# Case Study: A Minibinder Against a Bacterial RidA Family Protein

The target is a RidA family protein from bacteria. Proteins of this family are known for clearing reactive intermediates of amino acid metabolism. Every structure and binding outcome described here is computed; none has been measured at the bench.

Target sequence: MADIERSEPYAGLMHLSVAHGDTIYLAGIVADELGADMEGQTRDVLRQLDELAASHGLDRSRVLTATIFITDMAEKPAMNRAWQEFFDAAQLPTRATIGVADLGPGVRLEMVATLGR

Starting design, a 74-residue minibinder: GIETVEVTATYNGKEVKASVEFEDPASVTMKVYENEHILVVKVTAYDKDGKPIQYAIVTFDKDGNLIGIRPYPQ

Predicted complex (target, then binder):
């Protein structure tokens, strides 16, 4: 029976991460700088992923899967450029990219990811 | 009042610095996480009863550049 460990609460609505056994589930990540284009917002989201991984003693090589919601599929090549810049090809997680109508004002992508410890 | 907390660390052979501000902290702690890509400093402010009331995440890239200060709650 694996324990459940909850990190910092956020906005009274969630925790930034929840670990169960060897798997860490991260809250959805959106960019801090919403004026940036897709490439910039993706870099911002991936920086936050690094921060969350580091807070668990992990790095980007421990990302297992990512589901990415985007508001404009025409911008997927820009997202991919930031993505490929960030990850070592040998350590890429699994990934799904889903087009959605809206993620709130200025938000181009939201990423849901898990880590393995 | 507003108290300024200086964050300093050595990362990849460089001294890195940032400042964070808290309202009326009774005490402050720092916890450092690092790997080959990123240095993260979590700064937590506590009230007089030892309850955490605020924190900030300070982030430096692999070259030692400050790339984020994110206060919580926000």
């Amino acid at each position: 029976m694996a324990d459940i460990e909850r990190s910092e609460p956020y906005a009274g609505l969630m925790h930034l991460s929840v670990a169960h056994g060897d798997t860490i589930y991260l809250a959805g990540i959106v960019a801090d700088e919403l004026g940036a284009d897709m490439e910039g917002q993706t870099r911002d989201v991936l920086r936050q992923l690094d921060e969350l991984a580091a807070s668990h003693g992990l790095d980007r090589s421990r990302v297992l899967t990512a589901t990415i919601f985007i508001t404009d599929m025409a911008e997927k090549p820009a997202m991919n450029r930031a993505w490929q810049e960030f990850f070592d090809a040998a350590q890429l997680p699994t990934r799904a990219t889903i087009g959605v109508a809206d993620l709130g004002p200025g938000v181009r992508l939201e990423m849901v990811a898990t880590l393995g410890r | 009042g507003i108290e300024t907390v200086e964050v300093t660390a050595t990362y990849n052979g460089k001294e890195v610095k940032a400042s964070v501000e808290f309202e009326d902290p009774a005490s402050v702690t720092m916890k450092v996480y690092e790997n080959e890509h990123i240095l993260v400093v979590k700064v937590t402010a506590y009230d007089k009863d030892g309850k955490p009331i605020q924190y900030a995440i300070v982030t430096f890239d692999k070259d030692g550049n400050l790339i984020g200060i994110r206060p919580y709650p926000q």

The starting design lays strands 3 to 6 and a nearby loop against a largely acidic face of the target. In the loop, the binder's N35 hydrogen-bonds through its side chain to the backbone of the target's L58, H37 lies against R60, and I38 covers D50 and E51. E36 sits close to D59, a pairing of like charges. On the strands, Y33 covers A54 and S55, V40 meets E51, and T59 hydrogen-bonds to E51. K42 forms a salt bridge with E8, which Y55 also touches. On strand 6, I67 rests on R47, Y72 on Y10, and R70 forms salt bridges with D32 and E51 while hydrogen-bonding to Q48. This is the first baseline.

1. Design 1 combines V40H on strand 4 with I67Y and R70Y on strand 6. It is predicted to impair binding, and the baseline stands. In the baseline, V40 touches the target's E51, I67 covers R47, and R70 pairs with D32 and E51. The model finds no trustworthy placement for the new version, so its contacts cannot be read. Tyrosine has no positive charge to offer those acids, a likely part of the loss, though the three substitutions cannot be separated.

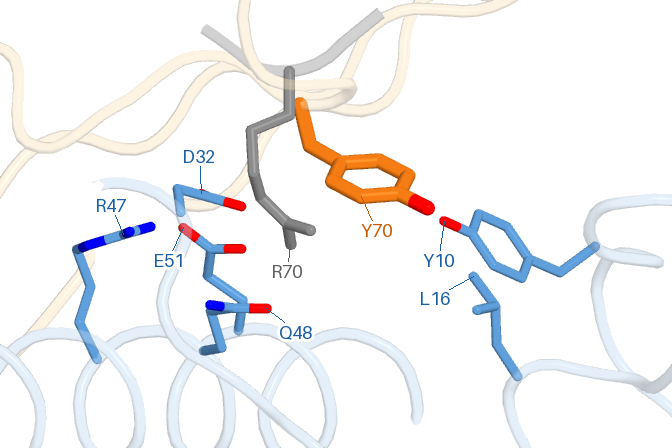
R70Y laid onto the starting design's pose, with the old side chain in gray, the new one in orange and the target's Y10, L16, D32, R47, Q48 and E51 in blue. The close-ups each come from a single predicted structure, whose polar contacts are dashed; the text goes by what most predictions agree on, which may be fewer bonds.

2. Design 2 carries I57F on strand 5, Y72R and P73E on strand 6, and Q74H in the tail. It is predicted to improve binding and becomes the new baseline. I57 only grazes the target's E51, while F57 rests firmly against it. R72 keeps the contact with Y10 that Y72 had and adds a salt bridge with D32. E73 makes slight contact with P9 and A11, and H74 settles on P9. The added positive charge beside D32 probably helps, but the four substitutions arrive together and share the credit.

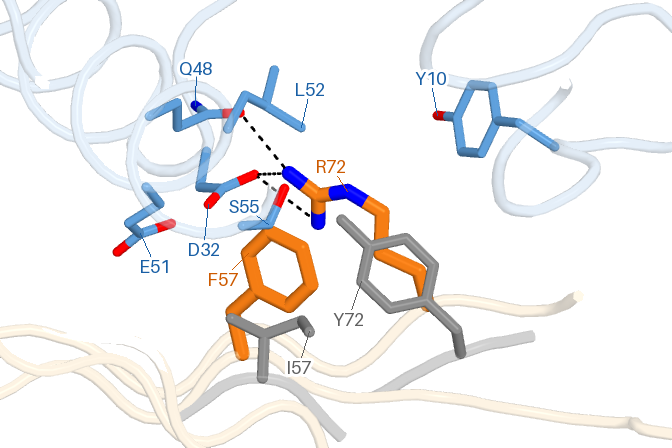
Y72R and I57F, with the target's Y10, D32, Q48, E51, L52 and S55.

3. Design 3 brings I2K on strand 1, H37N in the loop, F57R on strand 5 and H74R in the tail. Binding is predicted to be impaired severely, so the baseline is kept. F57 had covered the target's E51, H37 had lain on R60 and H74 on P9, whereas I2 had no steady contact. The modelled complex loses its confident arrangement. One plausible cost is the exchange of histidine for arginine or asparagine and of an aromatic ring for a charged chain, but no single change can be blamed.

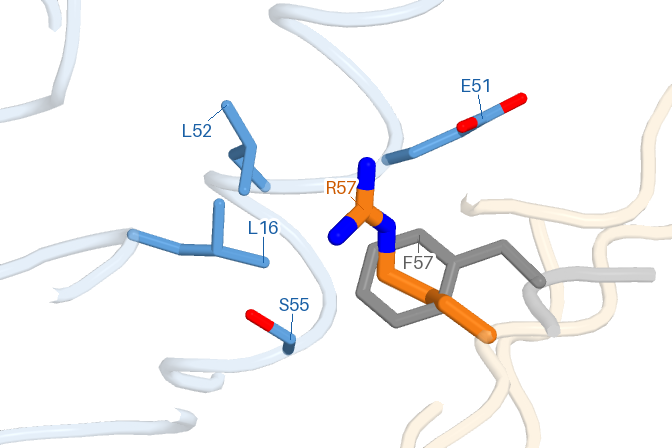
F57R, with the target's L16, E51, L52 and S55.

4. Design 4 makes one substitution, Y33H on strand 3. It is predicted to impair binding severely, and the baseline is unchanged. Y33 lies over the target's A54 and S55, a small-residue patch on a helix. With H33, no confident complex is predicted. Because nothing else changes, the loss belongs to this position; histidine's smaller, more polar ring probably covers the patch less well.

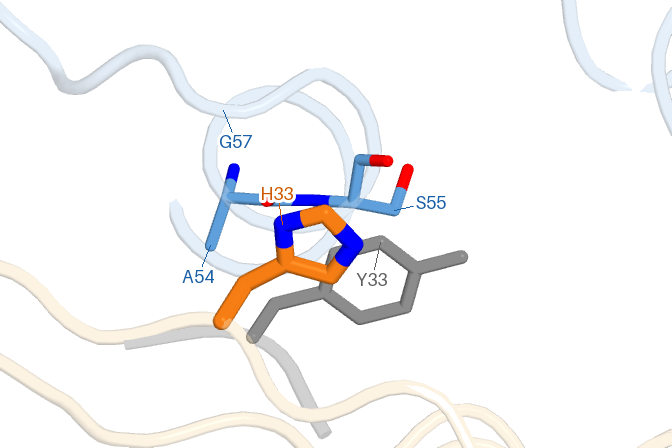
Y33H, with the target's A54, S55 and G57.

5. Design 5 joins Y11F on strand 1, E36K in the loop and V40L on strand 4. It is predicted to improve binding and is carried forward as the baseline. V40 touches only the target's E51; L40 keeps that contact and extends to A54 and S55. Neither residue 11 nor residue 36 has a steady contact before or after. Elsewhere, the side chain of Y55 gains a hydrogen bond to the backbone of P9, while R72 loses its salt bridge with D32. Leucine's larger nonpolar side chain may account for the wider coverage, though the benefit is not isolated to it.

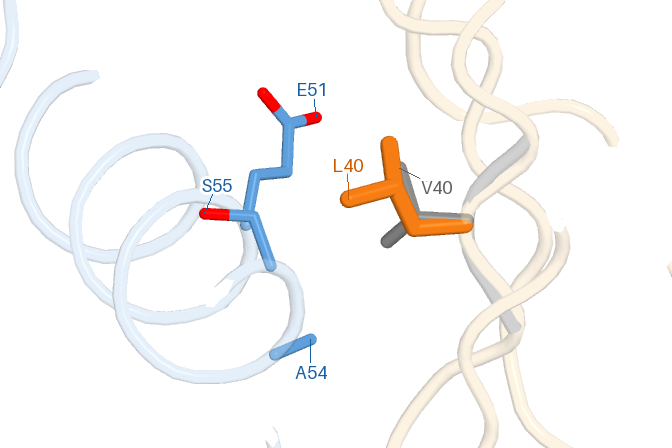
V40L, with the target's E51, A54 and S55.

6. Design 6 tests R70T alone, on strand 6. Binding is predicted to be impaired severely, and the baseline remains. R70 forms salt bridges with the target's D32 and E51 and lies on Q48, despite having the like-charged R47 nearby. T70 leaves the model without a confident pose. Threonine is short and uncharged, so it cannot replace those salt bridges, which is the likely reason.

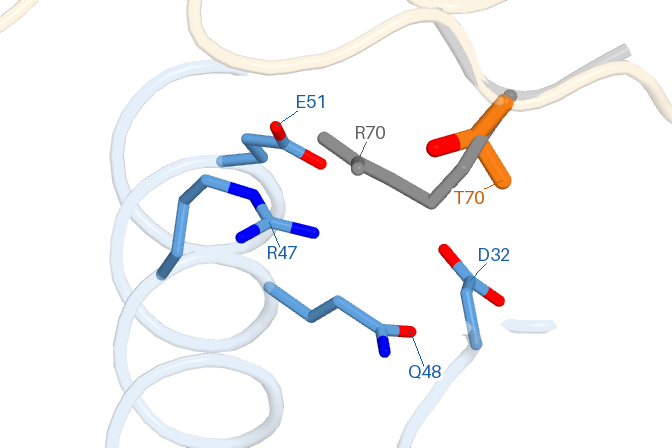
R70T laid onto the earlier design's pose, with the target's D32, R47, Q48 and E51.

7. Design 7 combines L40Y on strand 4, F57I on strand 5, and I67L and E73V on strand 6. It is predicted to impair binding severely and is not carried forward. L40 covers the target's E51, A54 and S55; F57 lightly touches L16, E51, L52 and S55; I67 rests on R47 and hydrogen-bonds to it through the binder's backbone; E73 grazes P9. None of this survives in a confident prediction. The contacts do not show which of the four substitutions is responsible.

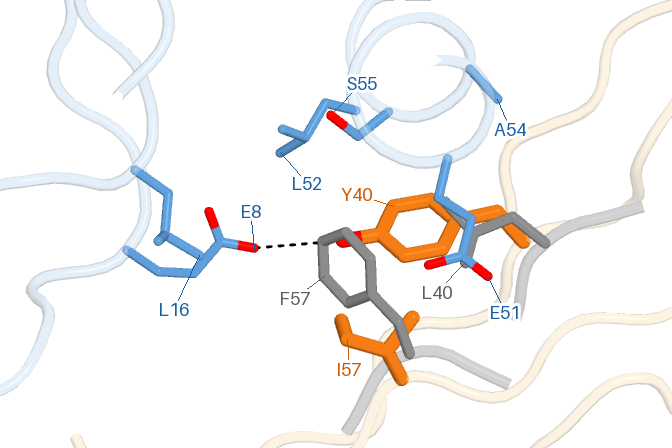
L40Y and F57I, with the target's E8, L16, E51, L52, A54 and S55.

8. Design 8 brings N35Y and I38V in the loop, F57D on strand 5 and R70W on strand 6. A severe loss of binding is predicted, and the baseline holds. N35 bonds to the backbone of the target's L58 and touches D59, I38 covers D50, E51 and A54, F57 lies lightly near E51, and R70 pairs with D32 and E51. The new complex has no reliable pose. Removing a positive charge and adding a negative one on an acidic face probably hurts, but the shares cannot be divided.

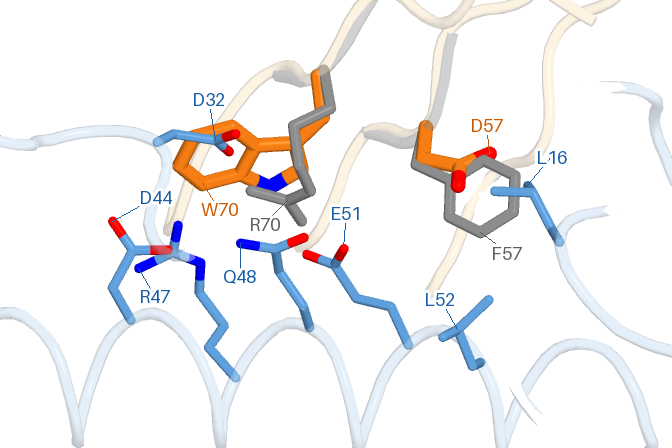
R70W and F57D laid onto the earlier design's pose, with the target's L16, D32, D44, R47, Q48, E51 and L52.

9. Design 9 holds Y33K on strand 3, N35L in the loop, and R70E and R72H on strand 6. It is predicted to impair binding severely, leaving the baseline in place. Y33 covers the target's A54 and S55, N35 bonds to the backbone of L58, R70 pairs with D32 and E51, and R72 lies on Y10. All of these become uncertain. E70 would set a negative charge near two acids, a probable source of repulsion, although the other three substitutions may contribute.

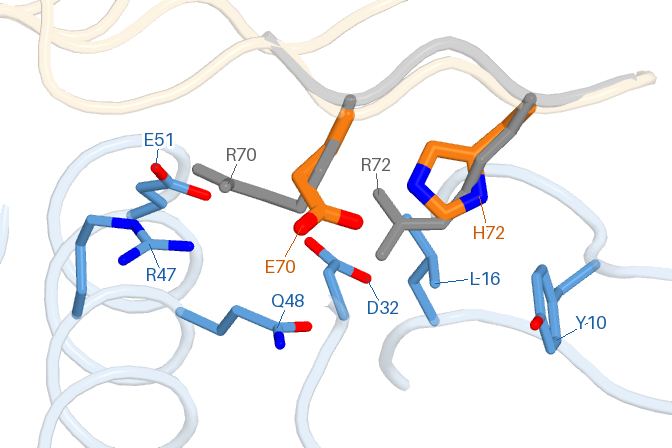
R70E and R72H laid onto the earlier design's pose, with the target's Y10, L16, D32, R47, Q48 and E51.

10. Design 10 pairs I38F in the loop with I67P on strand 6. Predicted binding is severely impaired, and the baseline stays. I38 covers the target's D50, E51 and A54; I67 touches R47 and hydrogen-bonds to it through the binder's backbone. The prediction gives no dependable new contacts. Proline lacks the backbone N–H of other residues and fits poorly in strands, which may matter here, but I38F is not cleared of blame.

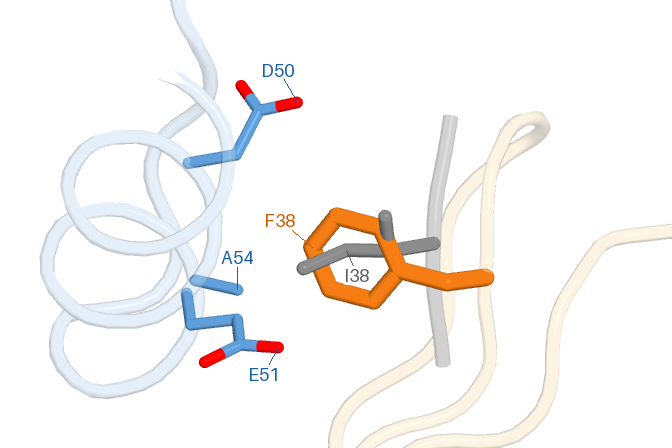
I38F, with the target's D50, E51 and A54.

11. Design 11 unites I38L in the loop with I67G and R70E on strand 6. It is predicted to impair binding severely, so the baseline is retained. The side chains replaced are those over the target's D50, E51 and A54 (I38), against R47 (I67), and paired with D32 and E51 (R70). No confident pose replaces them. The reversed charge at residue 70 is again a likely contributor, not a proven sole cause.

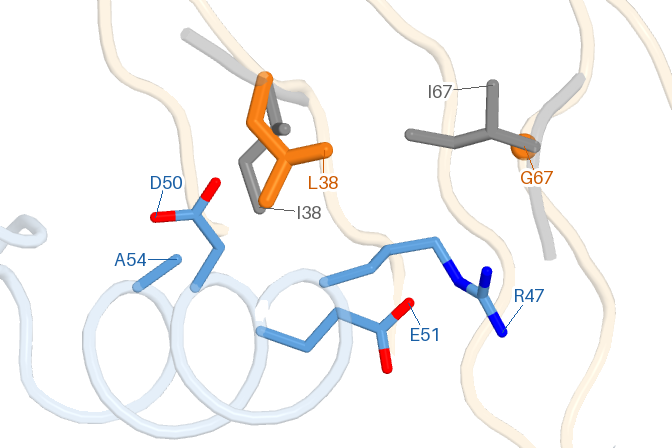
I38L and I67G laid onto the earlier design's pose, with the target's R47, D50, E51 and A54.

12. Design 12 carries L40N and K42Q on strand 4, with R70N and R72Q on strand 6. Binding is predicted to suffer severely, and the baseline does not change. L40 covers the target's E51, A54 and S55; K42 pairs with E8; R70 pairs with D32 and E51; R72 lies on Y10. The model cannot place the new version confidently. Three positive charges vanish from a binder facing several acids, which probably weakens attraction, though L40N is mixed in.

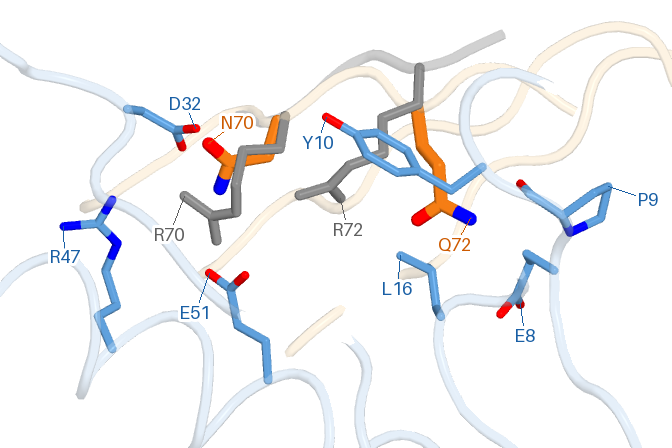
R70N and R72Q laid onto the earlier design's pose, with the target's E8, P9, Y10, L16, D32, R47 and E51.

13. Design 13 makes only S19T, on strand 2. It is predicted to improve binding and becomes the baseline. Neither S19 nor T19 has a steady contact with the target. Elsewhere, R70 gains a salt bridge with D44 and R72 regains one with D32. These fit the improvement, but the contacts do not explain how so distant a substitution produces them.

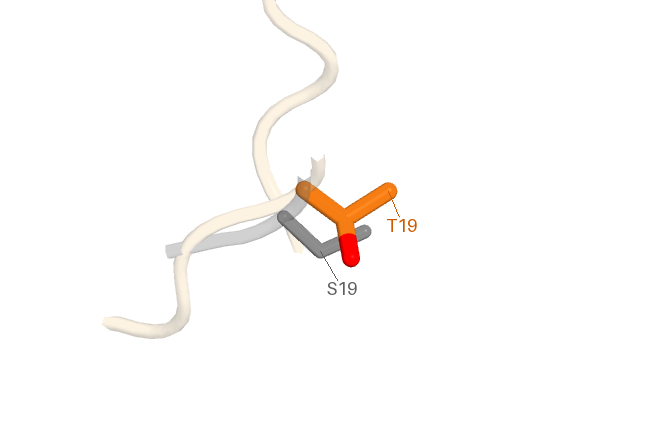
S19T, with no target residue close enough to be drawn.

14. Design 14 tests R70K alone, on strand 6. Predicted binding is essentially unchanged, and the baseline is kept. R70 pairs with the target's D32, D44 and E51 and lies on Q48 and E51; K70 keeps only D32, by both salt bridge and packing. Retaining the positive charge probably preserves most of what matters, even with fewer partners.

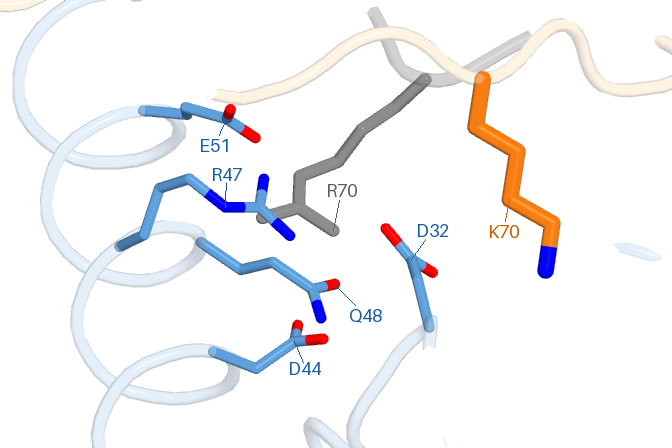
R70K, with the target's D32, D44, R47, Q48 and E51.

15. Design 15 combines H37D in the loop with E73D on strand 6. It is predicted to impair binding, and the baseline stands. D37 still touches the target's R60 and gains a salt bridge with it, but also sits close to the like-charged D50. D73 grazes P9 just as E73 did, while R72 loses its salt bridge with D32. Repulsion from D50 may offset the gain at R60, though the pair is not separated.

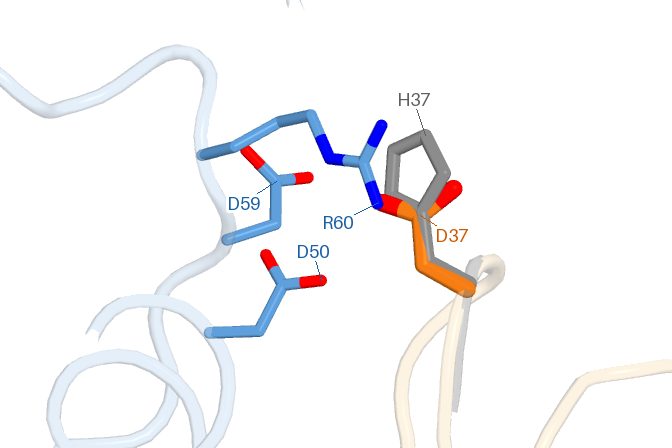
H37D, with the target's D50, D59 and R60.

16. Design 16 joins I2T on strand 1 with P71K on strand 6. It is predicted to improve binding and is carried forward as the baseline. Neither position has a steady target contact before or after, and R72 again loses its salt bridge with D32. The contacts therefore do not explain the gain, nor which substitution supplies it.

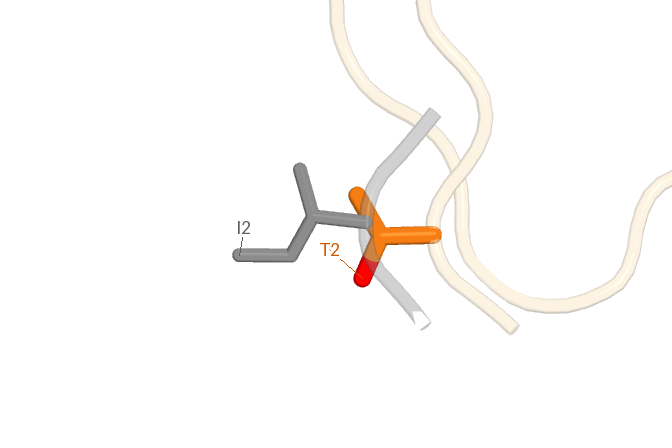
I2T, with no target residue close enough to be drawn.

17. Design 17 makes R72V alone, on strand 6. It is predicted to impair binding, and the baseline is retained. R72 lies on the target's Y10, while V72 shifts to L16. Nearby, Y55 loses its hydrogen bond to the backbone of P9 and R70 loses its salt bridge with D44, outweighing, it seems, new packing by L40, Y55 and R70. Valine is smaller and uncharged, which probably suits this acidic, aromatic corner less well.

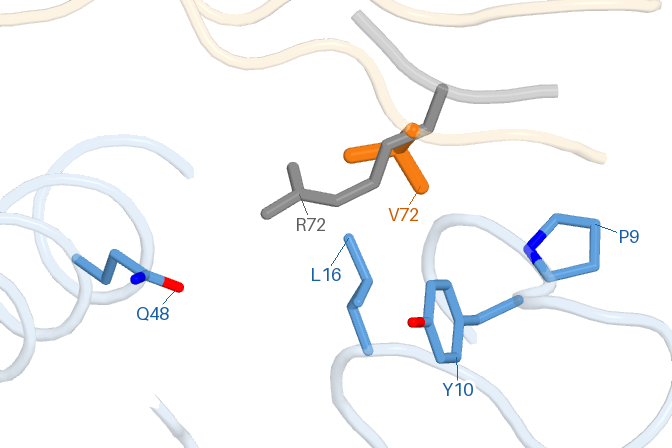
R72V, with the target's P9, Y10, L16 and Q48.

The overall best is the baseline set by design 16, predicted to bind far better than the starting design. It carries I2T, Y11F, S19T, E36K, V40L, I57F, P71K, Y72R, P73E and Q74H.

Final design: GTETVEVTATFNGKEVKATVEFEDPASVTMKVYENKHILLVKVTAYDKDGKPIQYAFVTFDKDGNLIGIRKREH

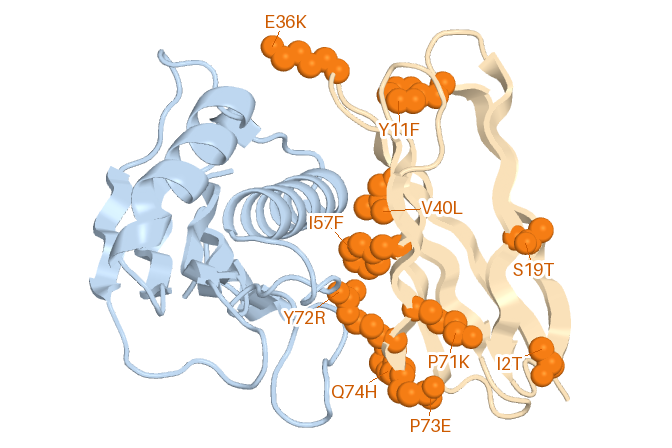
The whole final complex, with the target in pale blue, the binder in pale orange and the side chains that differ from the start as orange spheres.

What this target wants, as far as the predictions show, is positive charge facing its acids and snug cover over its small helical residues. The clearest case is residue 70: lysine serves about as well as arginine beside D32, D44 and E51, while threonine alone is severely damaging. Uncharged or acidic replacements there also fail in combination. Residue 72 favors arginine over valine; K42, paired with E8, is best kept, though its loss was tested only among other substitutions.

Over A54 and S55, the predictions favor tyrosine at residue 33, where histidine alone fails. They also favor a nonpolar side chain at residue 40, with leucine present in an improved design and histidine, tyrosine and asparagine only in poorer ones. Phenylalanine at residue 57 is likewise supported, but never in isolation. N35, I38 and I67 hold steady contacts, and every design that changes them does worse, always alongside other substitutions; keeping them is the cautious choice. H37 beside R60 deserves similar care, since an added acid there also meets D50.

The predictions advise against removing positive charge near the acids or placing negative charge among them. They also show that substitutions without target contact, such as S19T, can matter for reasons the interface does not reveal.